# Varying a minibinder against a Xanthomonadales hemerythrin domain-containing protein

The target was a hemerythrin domain-containing protein from Xanthomonadales.

Target sequence: MPAGRPRQIKYDPSLVASLEKDHRELVALFKEIGQCAKLDEYGDVPALLLSFKTRLEAHLIAENVRFYNYVENTLQDDAENAMLIRSFRREMNSIARGVVDFVKKYQVASFDARSRAEFMDDYSTVGGLLTQRIEREENSLYPLYQPH

Starting binder sequence: MSPRERLRETMRAIAEEAAGYPEMEDLVEDIRSYLNGKLDKLDKSEMRHLIFMIVMRPGEIQSNYELEMELEEIHEELQ

All structures and binding effects here were computed rather than measured, and experiments might show otherwise.

## 1. Met69 to Asp

Met69, in binder helix 4, rested against the target's Val65 before it was swapped for aspartate. The variant was predicted to perform worse than the starting design, which remained the baseline.

Asp69 only grazed Val65, although binder Val55 gained contact with target Asn64. Aspartate's negative charge, or its poor fit to a helix, may have mattered more than the lost packing.

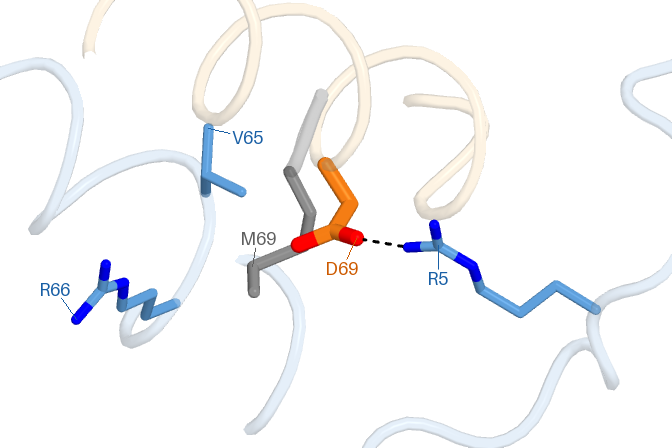
Met69 to Asp, with the old side chain in gray, the new one in orange, and target Arg5, Val65 and Arg66 in blue. Dashes in these pictures mark polar contacts in a single prediction; the discussion ignores those that don't recur across predictions.

## 2. Gly59 to Leu and Glu60 to Lys

In binder helix 3, Gly59 lay at the fringe of target Arg89 and Asn93, while Glu60 formed a salt bridge with target Arg90. Predicted affinity after both swaps stood about level with that of the baseline, and neither was kept.

Neither new residue held a lasting contact. The salt bridge seemed dispensable at this stage, unless one swap offset the other.

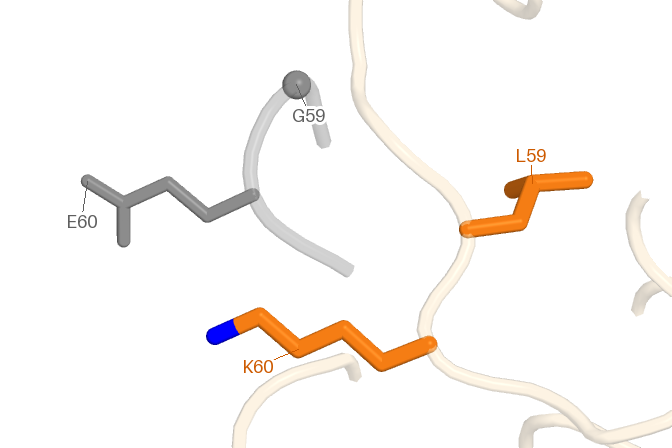
Gly59 to Leu and Glu60 to Lys, with the old binder laid onto the new pose and no target residue near enough to draw.

## 3. Ser45 to Glu

Ser45, in binder helix 3, had no stable contact with the target. According to the model, swapping it for glutamate likely enhanced binding, and this variant became the baseline.

The longer side chain reached target Leu50 and formed a salt bridge with Lys53, apparently outweighing the nearby like charge of target Glu57. Elsewhere, binder Val55 met target Asn64, and binder Phe52 lost contact with target Ile61.

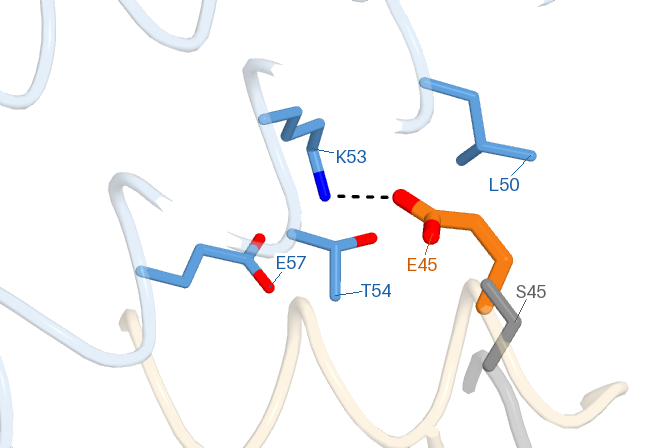
Ser45 to Glu, beside target Leu50, Lys53, Thr54 and Glu57.

## 4. Arg48 to Thr

Arg48, in binder helix 3, lay against target Thr54. Introducing threonine decreased the computed affinity, so arginine stayed.

Thr48 only brushed target Glu57. Binder Glu45 lost its contact with target Leu50 and its proximity to Glu57, and binder Glu66 parted from target Arg7. These knock-on changes may have contributed, but the contacts offered no clear explanation.

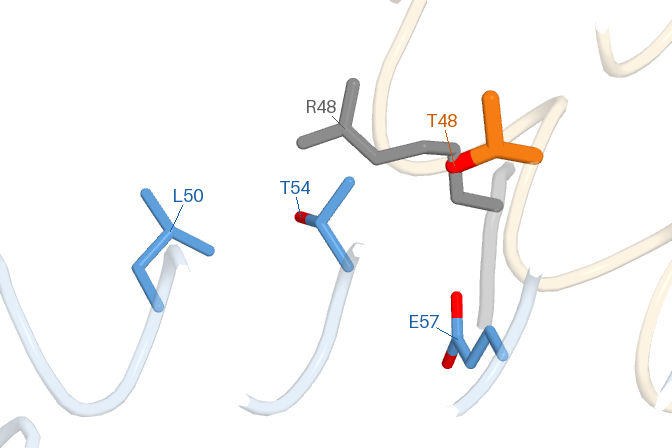
Arg48 to Thr, with target Leu50, Thr54 and Glu57.

## 5. Glu45 to Ile and Tyr65 to Arg

Binder Glu45 touched target Leu50 and paired with Lys53, while Tyr65, in binder helix 4, leaned on target Ile9 and Asn69. The double variant was predicted to perform far worse than the baseline and was dropped.

Ile45 made no lasting contact, and Arg65 left Ile9 to lie against target Asn69 and Asn73. Contact with target Val65 passed from binder Glu68 to Glu72. Losing a salt bridge and a nonpolar contact together plausibly explained the large decline, though the share of each swap was unknown.

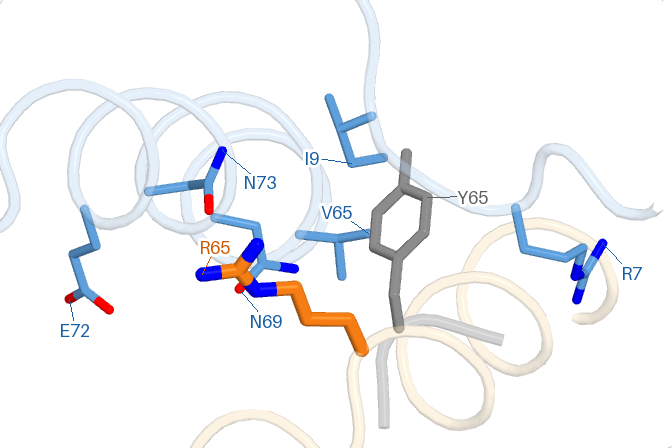
Tyr65 to Arg, among target residues including Ile9, Val65, Asn69 and Asn73.

## 6. Val55 to Met and Glu68 to His

Val55, in binder helix 3, touched target Ile61 and Asn64. Glu68, in helix 4, rested on target Val65 and hydrogen-bonded to Asn69. Modelled affinity after the two swaps stood below that of the baseline, which was retained.

Met55 kept only Ile61, and His68 scarcely reached either former partner. Binder Met53 gained target Arg97, while binder Glu66 lost target Arg7. The missing hydrogen bond was one possible cause, but neither swap was tested alone.

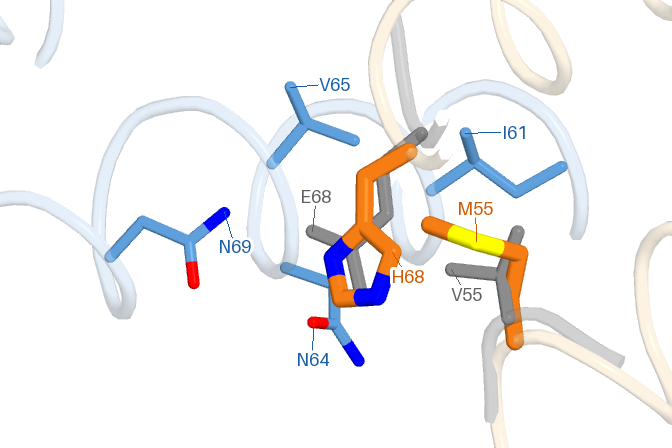
Val55 to Met and Glu68 to His, with target Ile61, Asn64, Val65 and Asn69.

## 7. Met69 to Gln

In the baseline, binder Met69 contacted target Arg7 and Val65. The model suggested that glutamine likely had little effect on binding, and the swap was not carried forward.

Gln69 made only glancing contact with Val65. Binder Glu60 gained a salt bridge with target Arg90, and binder Glu66 lost target Arg7. Methionine's packing appeared to be worth little, since an uncharged polar residue of similar length could stand in for it.

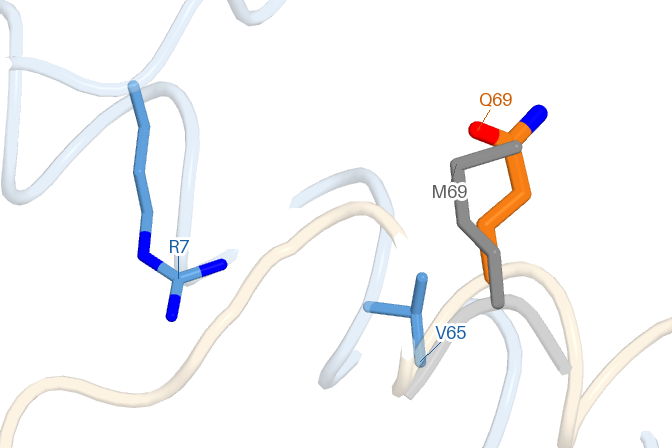
Met69 to Gln, near target Arg7 and Val65.

## 8. His49 to Asp and Met69 to Phe

His49, in binder helix 3, touched target Lys53 and Lys104 and hydrogen-bonded to the latter, while binder Met69 lay against target Arg7 and Val65. Introducing both swaps left the predicted affinity essentially unchanged, and the baseline stood.

Asp49 formed salt bridges with both lysines but sat close to target Glu57. Phe69 spread across target Ile9, Val65 and Arg66. Charge repulsion, the cost of stripping water from aspartate, or contacts lost with target Asn64 and Arg7 may have cancelled these gains.

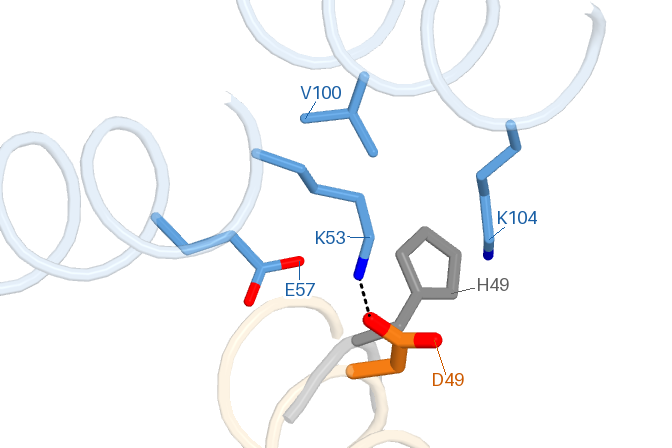
His49 to Asp, with target Lys53, Glu57, Val100 and Lys104.

## 9. Met56 to Leu and His75 to Phe

Met56, in binder helix 3, touched target Leu60 and Asn93. His75, in helix 4, covered target Glu57, Ala58 and Ile61 and hydrogen-bonded to Glu57. The variant was predicted to perform better than the baseline, and both swaps were carried forward.

Leu56 kept methionine's partners, took over target Asn64 from binder Val55, and added a backbone hydrogen bond with target Arg97. Phe75 covered the same patch as histidine without the hydrogen bond. Leucine may have fitted more snugly, and a nonpolar ring may have better suited Ala58 and Ile61, but their contributions could not be separated.

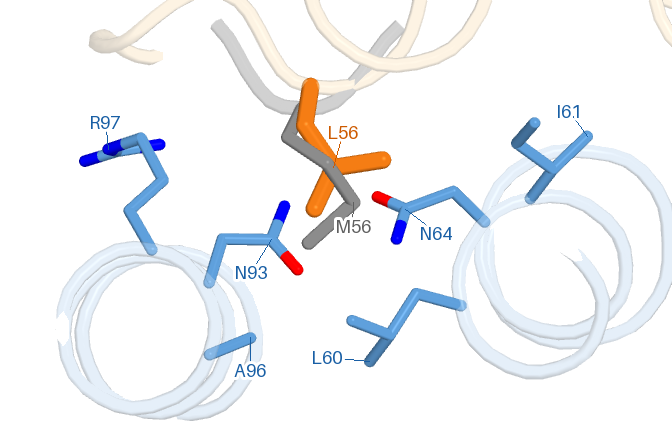
Met56 to Leu, among target residues including Leu60, Asn64, Asn93 and Arg97.

## 10. Arg48 to Ser

Binder Arg48 still rested on target Thr54. Computed affinity after the swap to serine stood roughly level with that of the baseline, and arginine was retained.

Ser48 only skimmed target Glu57, and binder Glu45 lost target Leu50. Threonine had shown these same changes, so they were probably not enough to account for its earlier penalty.

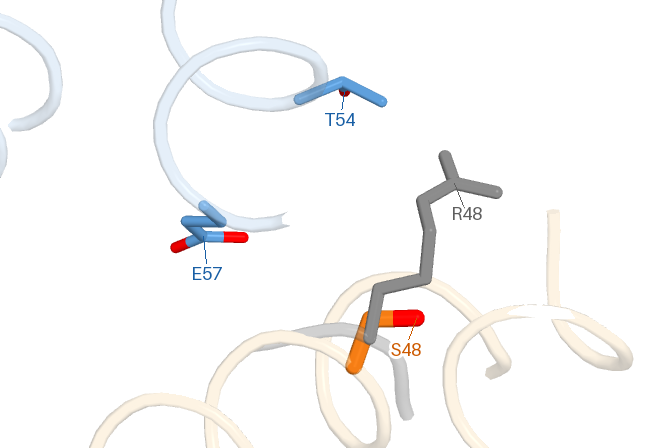
Arg48 to Ser, beside target Thr54 and Glu57.

## 11. Phe75 to Lys

Phe75, near the binder's C-terminus, lay over target Glu57, Ala58 and Ile61. By the model's estimate, lysine there likely diminished binding, so phenylalanine stayed.

Lys75 touched Ala58 and Ile61 but formed no salt bridge with Glu57. Binder Glu66 and Glu70 gained polar contacts with target Arg7, while binder Arg48, Val55 and Tyr65 lost target Thr54, Ile61 and Val65, respectively. The largely nonpolar patch seemed to prefer a broad ring to a flexible, charged chain.

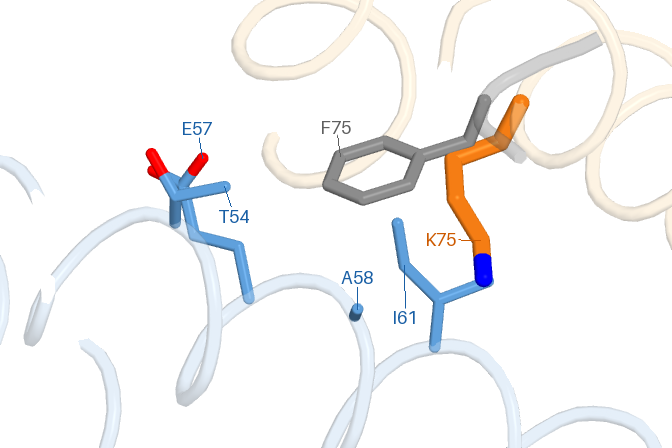
Phe75 to Lys, with target Thr54, Glu57, Ala58 and Ile61.

## 12. Met69 to His

Binder Met69 now touched target Val65 and Arg66. Introducing histidine left the modelled affinity about the same, and the swap was not adopted.

His69 hardly reached Val65. As with glutamine, reduced packing carried no evident cost, suggesting that the earlier penalty arose from aspartate's own chemistry.

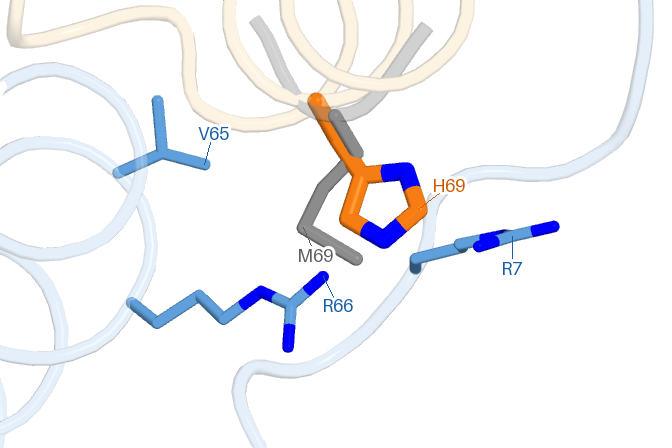
Met69 to His, near target Arg7, Val65 and Arg66.

## 13. Pro58 to Met and Glu76 to Lys

Pro58, in binder helix 3, made only marginal contact with target Arg97, as did Glu76, in helix 4, with target Ala58. The variant was predicted to outperform the baseline and replaced it.

Met58 held no lasting contact, and Lys76 sat near the like charge of target Arg66, so their own contacts did not explain the gain. However, binder Gly59 and Glu60 acquired backbone hydrogen bonds with target Arg86, and binder Leu56 shifted its packing from target Leu60 to Arg97. Removing proline may have let this stretch of backbone settle differently, although neither swap was isolated.

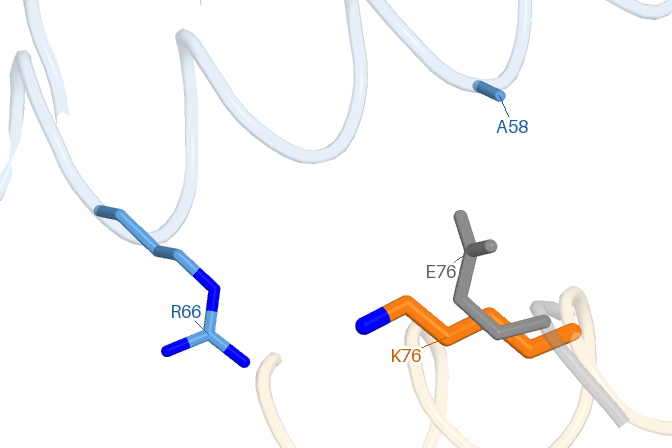
Glu76 to Lys, with target Ala58 and Arg66.

## 14. Arg48 to Thr and Glu60 to Asp

Binder Arg48 touched target Thr54. Binder Glu60 now lay against target Arg90, with a backbone hydrogen bond to Arg86, a hydrogen bond to Asn93 and a salt bridge to Arg97. Predicted affinity after both swaps stood about level with that of the baseline, and neither was kept.

Asp60 preserved most of this network, with a backbone bond to Arg90 appearing as those to Arg86 disappeared. The shorter acid therefore seemed adequate. Thr48 again only brushed target Glu57, and its earlier penalty was perhaps offset here or specific to the older baseline.

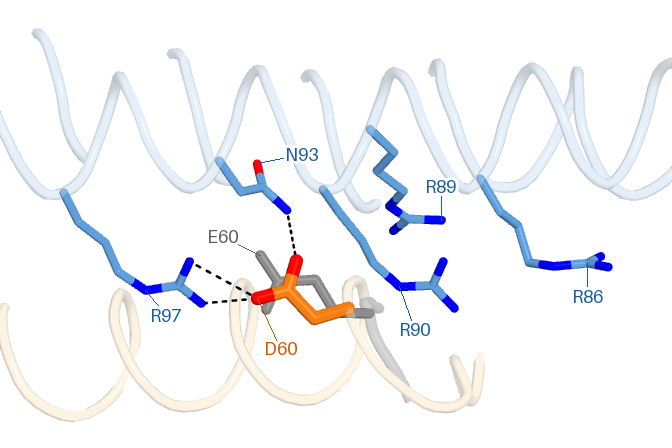
Glu60 to Asp, among target Arg86, Arg89, Arg90, Asn93 and Arg97.

## 15. Glu60 to Trp

Binder Glu60 engaged target Arg86, Arg90, Asn93 and Arg97. The model indicated that tryptophan likely weakened binding, and glutamate was retained.

Trp60 found no stable partner, and binder Leu56, Gly59 and Ser63 also lost contacts, despite gains at His49 and Val55. A bulky neutral ring presumably could not replace an acid among arginines. Lysine had been tolerated here alongside Leu59, but that was before the wider network had formed.

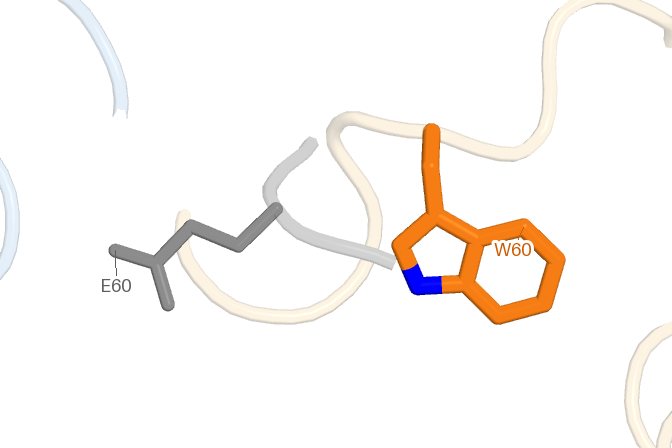
Glu60 to Trp, with the old binder superimposed on the new pose and no target residue close enough to show.

## 16. Phe52 to Leu and Ser63 to Val

Phe52, in binder helix 3, nestled against target Glu57, Leu60, Ile61 and Val100. Ser63, in a binder loop, hydrogen-bonded to target Asn69. Introducing both swaps decreased the expected affinity, so the baseline was unchanged.

Leu52 no longer reached Val100, and Val63 lost the hydrogen bond. Bonds from binder His49 to target Glu57 and from binder Glu60 to target Asn93 also vanished, though binder Gln62 gained one to target Glu72. The smaller side chain at 52, the missing hydroxyl at 63, or both could have been responsible.

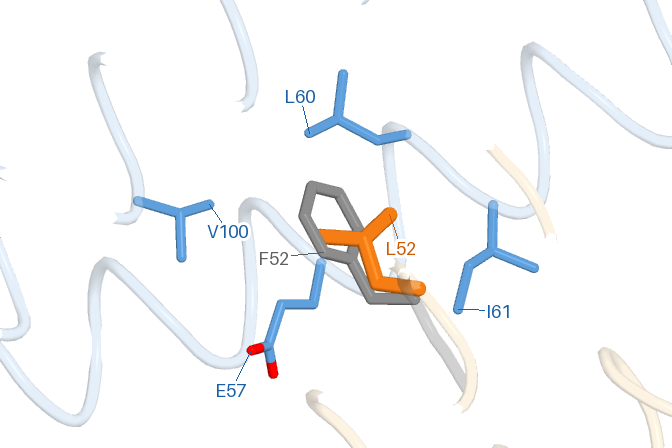
Phe52 to Leu, with target Glu57, Leu60, Ile61 and Val100.

## 17. Phe52 to Val and Tyr65 to Phe

Binder Phe52 occupied the same patch, while binder Tyr65 touched target Ile9 and Val65. The variant was predicted to perform worse than the baseline and was set aside.

Val52, like leucine, fell short of target Val100, whereas Phe65 kept tyrosine's partners and added target Asn69. Binder Arg48 and Leu56 lost packing with target Thr54 and Arg97, respectively. Shrinking residue 52 was the likelier cause, although a role for the tyrosine hydroxyl could not be excluded.

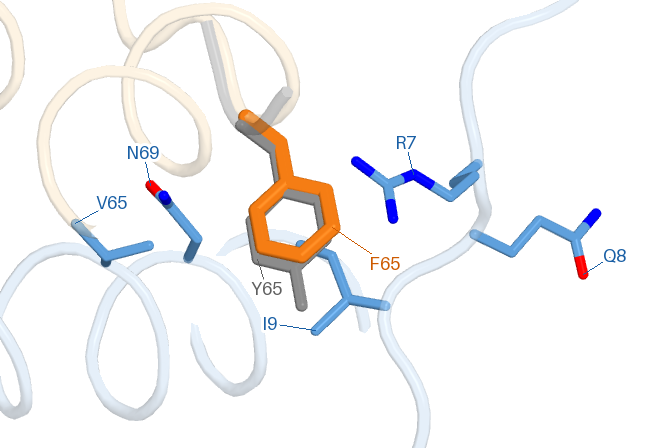
Tyr65 to Phe, among target residues including Ile9, Val65 and Asn69.

## The final design

The best design was variant 13, which carried Ser45 to Glu, Met56 to Leu, Pro58 to Met, His75 to Phe and Glu76 to Lys. It was predicted to bind far better than the starting design, and its interface was modelled with confidence.

Final binder sequence: MSPRERLRETMRAIAEEAAGYPEMEDLVEDIRSYLNGKLDKLDKEEMRHLIFMIVLRMGEIQSNYELEMELEEIFKELQ

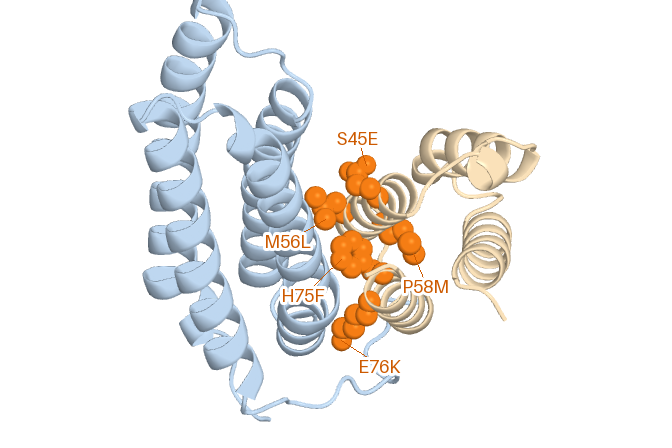
The whole final complex, with the target in pale blue, the binder in pale orange and the side chains that differ from the start as orange spheres.

## What the predictions favored

The predictions favored a binder whose helices 3 and 4 laid nonpolar side chains along the target surface around Ile61. On the binder, this meant a ring at 52 large enough to reach target Val100, valine at 55, leucine at 56 and phenylalanine at 75, with an aromatic residue at 65 against target Ile9 and Val65. Much of this evidence came from paired swaps.

Around that core, the model preferred acids facing the target's basic residues: glutamate at binder position 45 for Lys53, and glutamate or aspartate at 60 for Arg97 and its neighbors. Binder His49, Ser63 and Glu68 supplied hydrogen bonds, and Glu72, which was never varied, paired with target Arg66. Binder Met58 and Lys76 were favored as a pair, possibly through an indirect effect.

Binder position 69 accepted several side chains but not aspartate, and position 48 tolerated serine but gave mixed results with threonine. The predictions also argued against lysine at 75, tryptophan at 60, and combinations that shrank Phe52 or removed the polar contacts of Glu45, Ser63 or Glu68.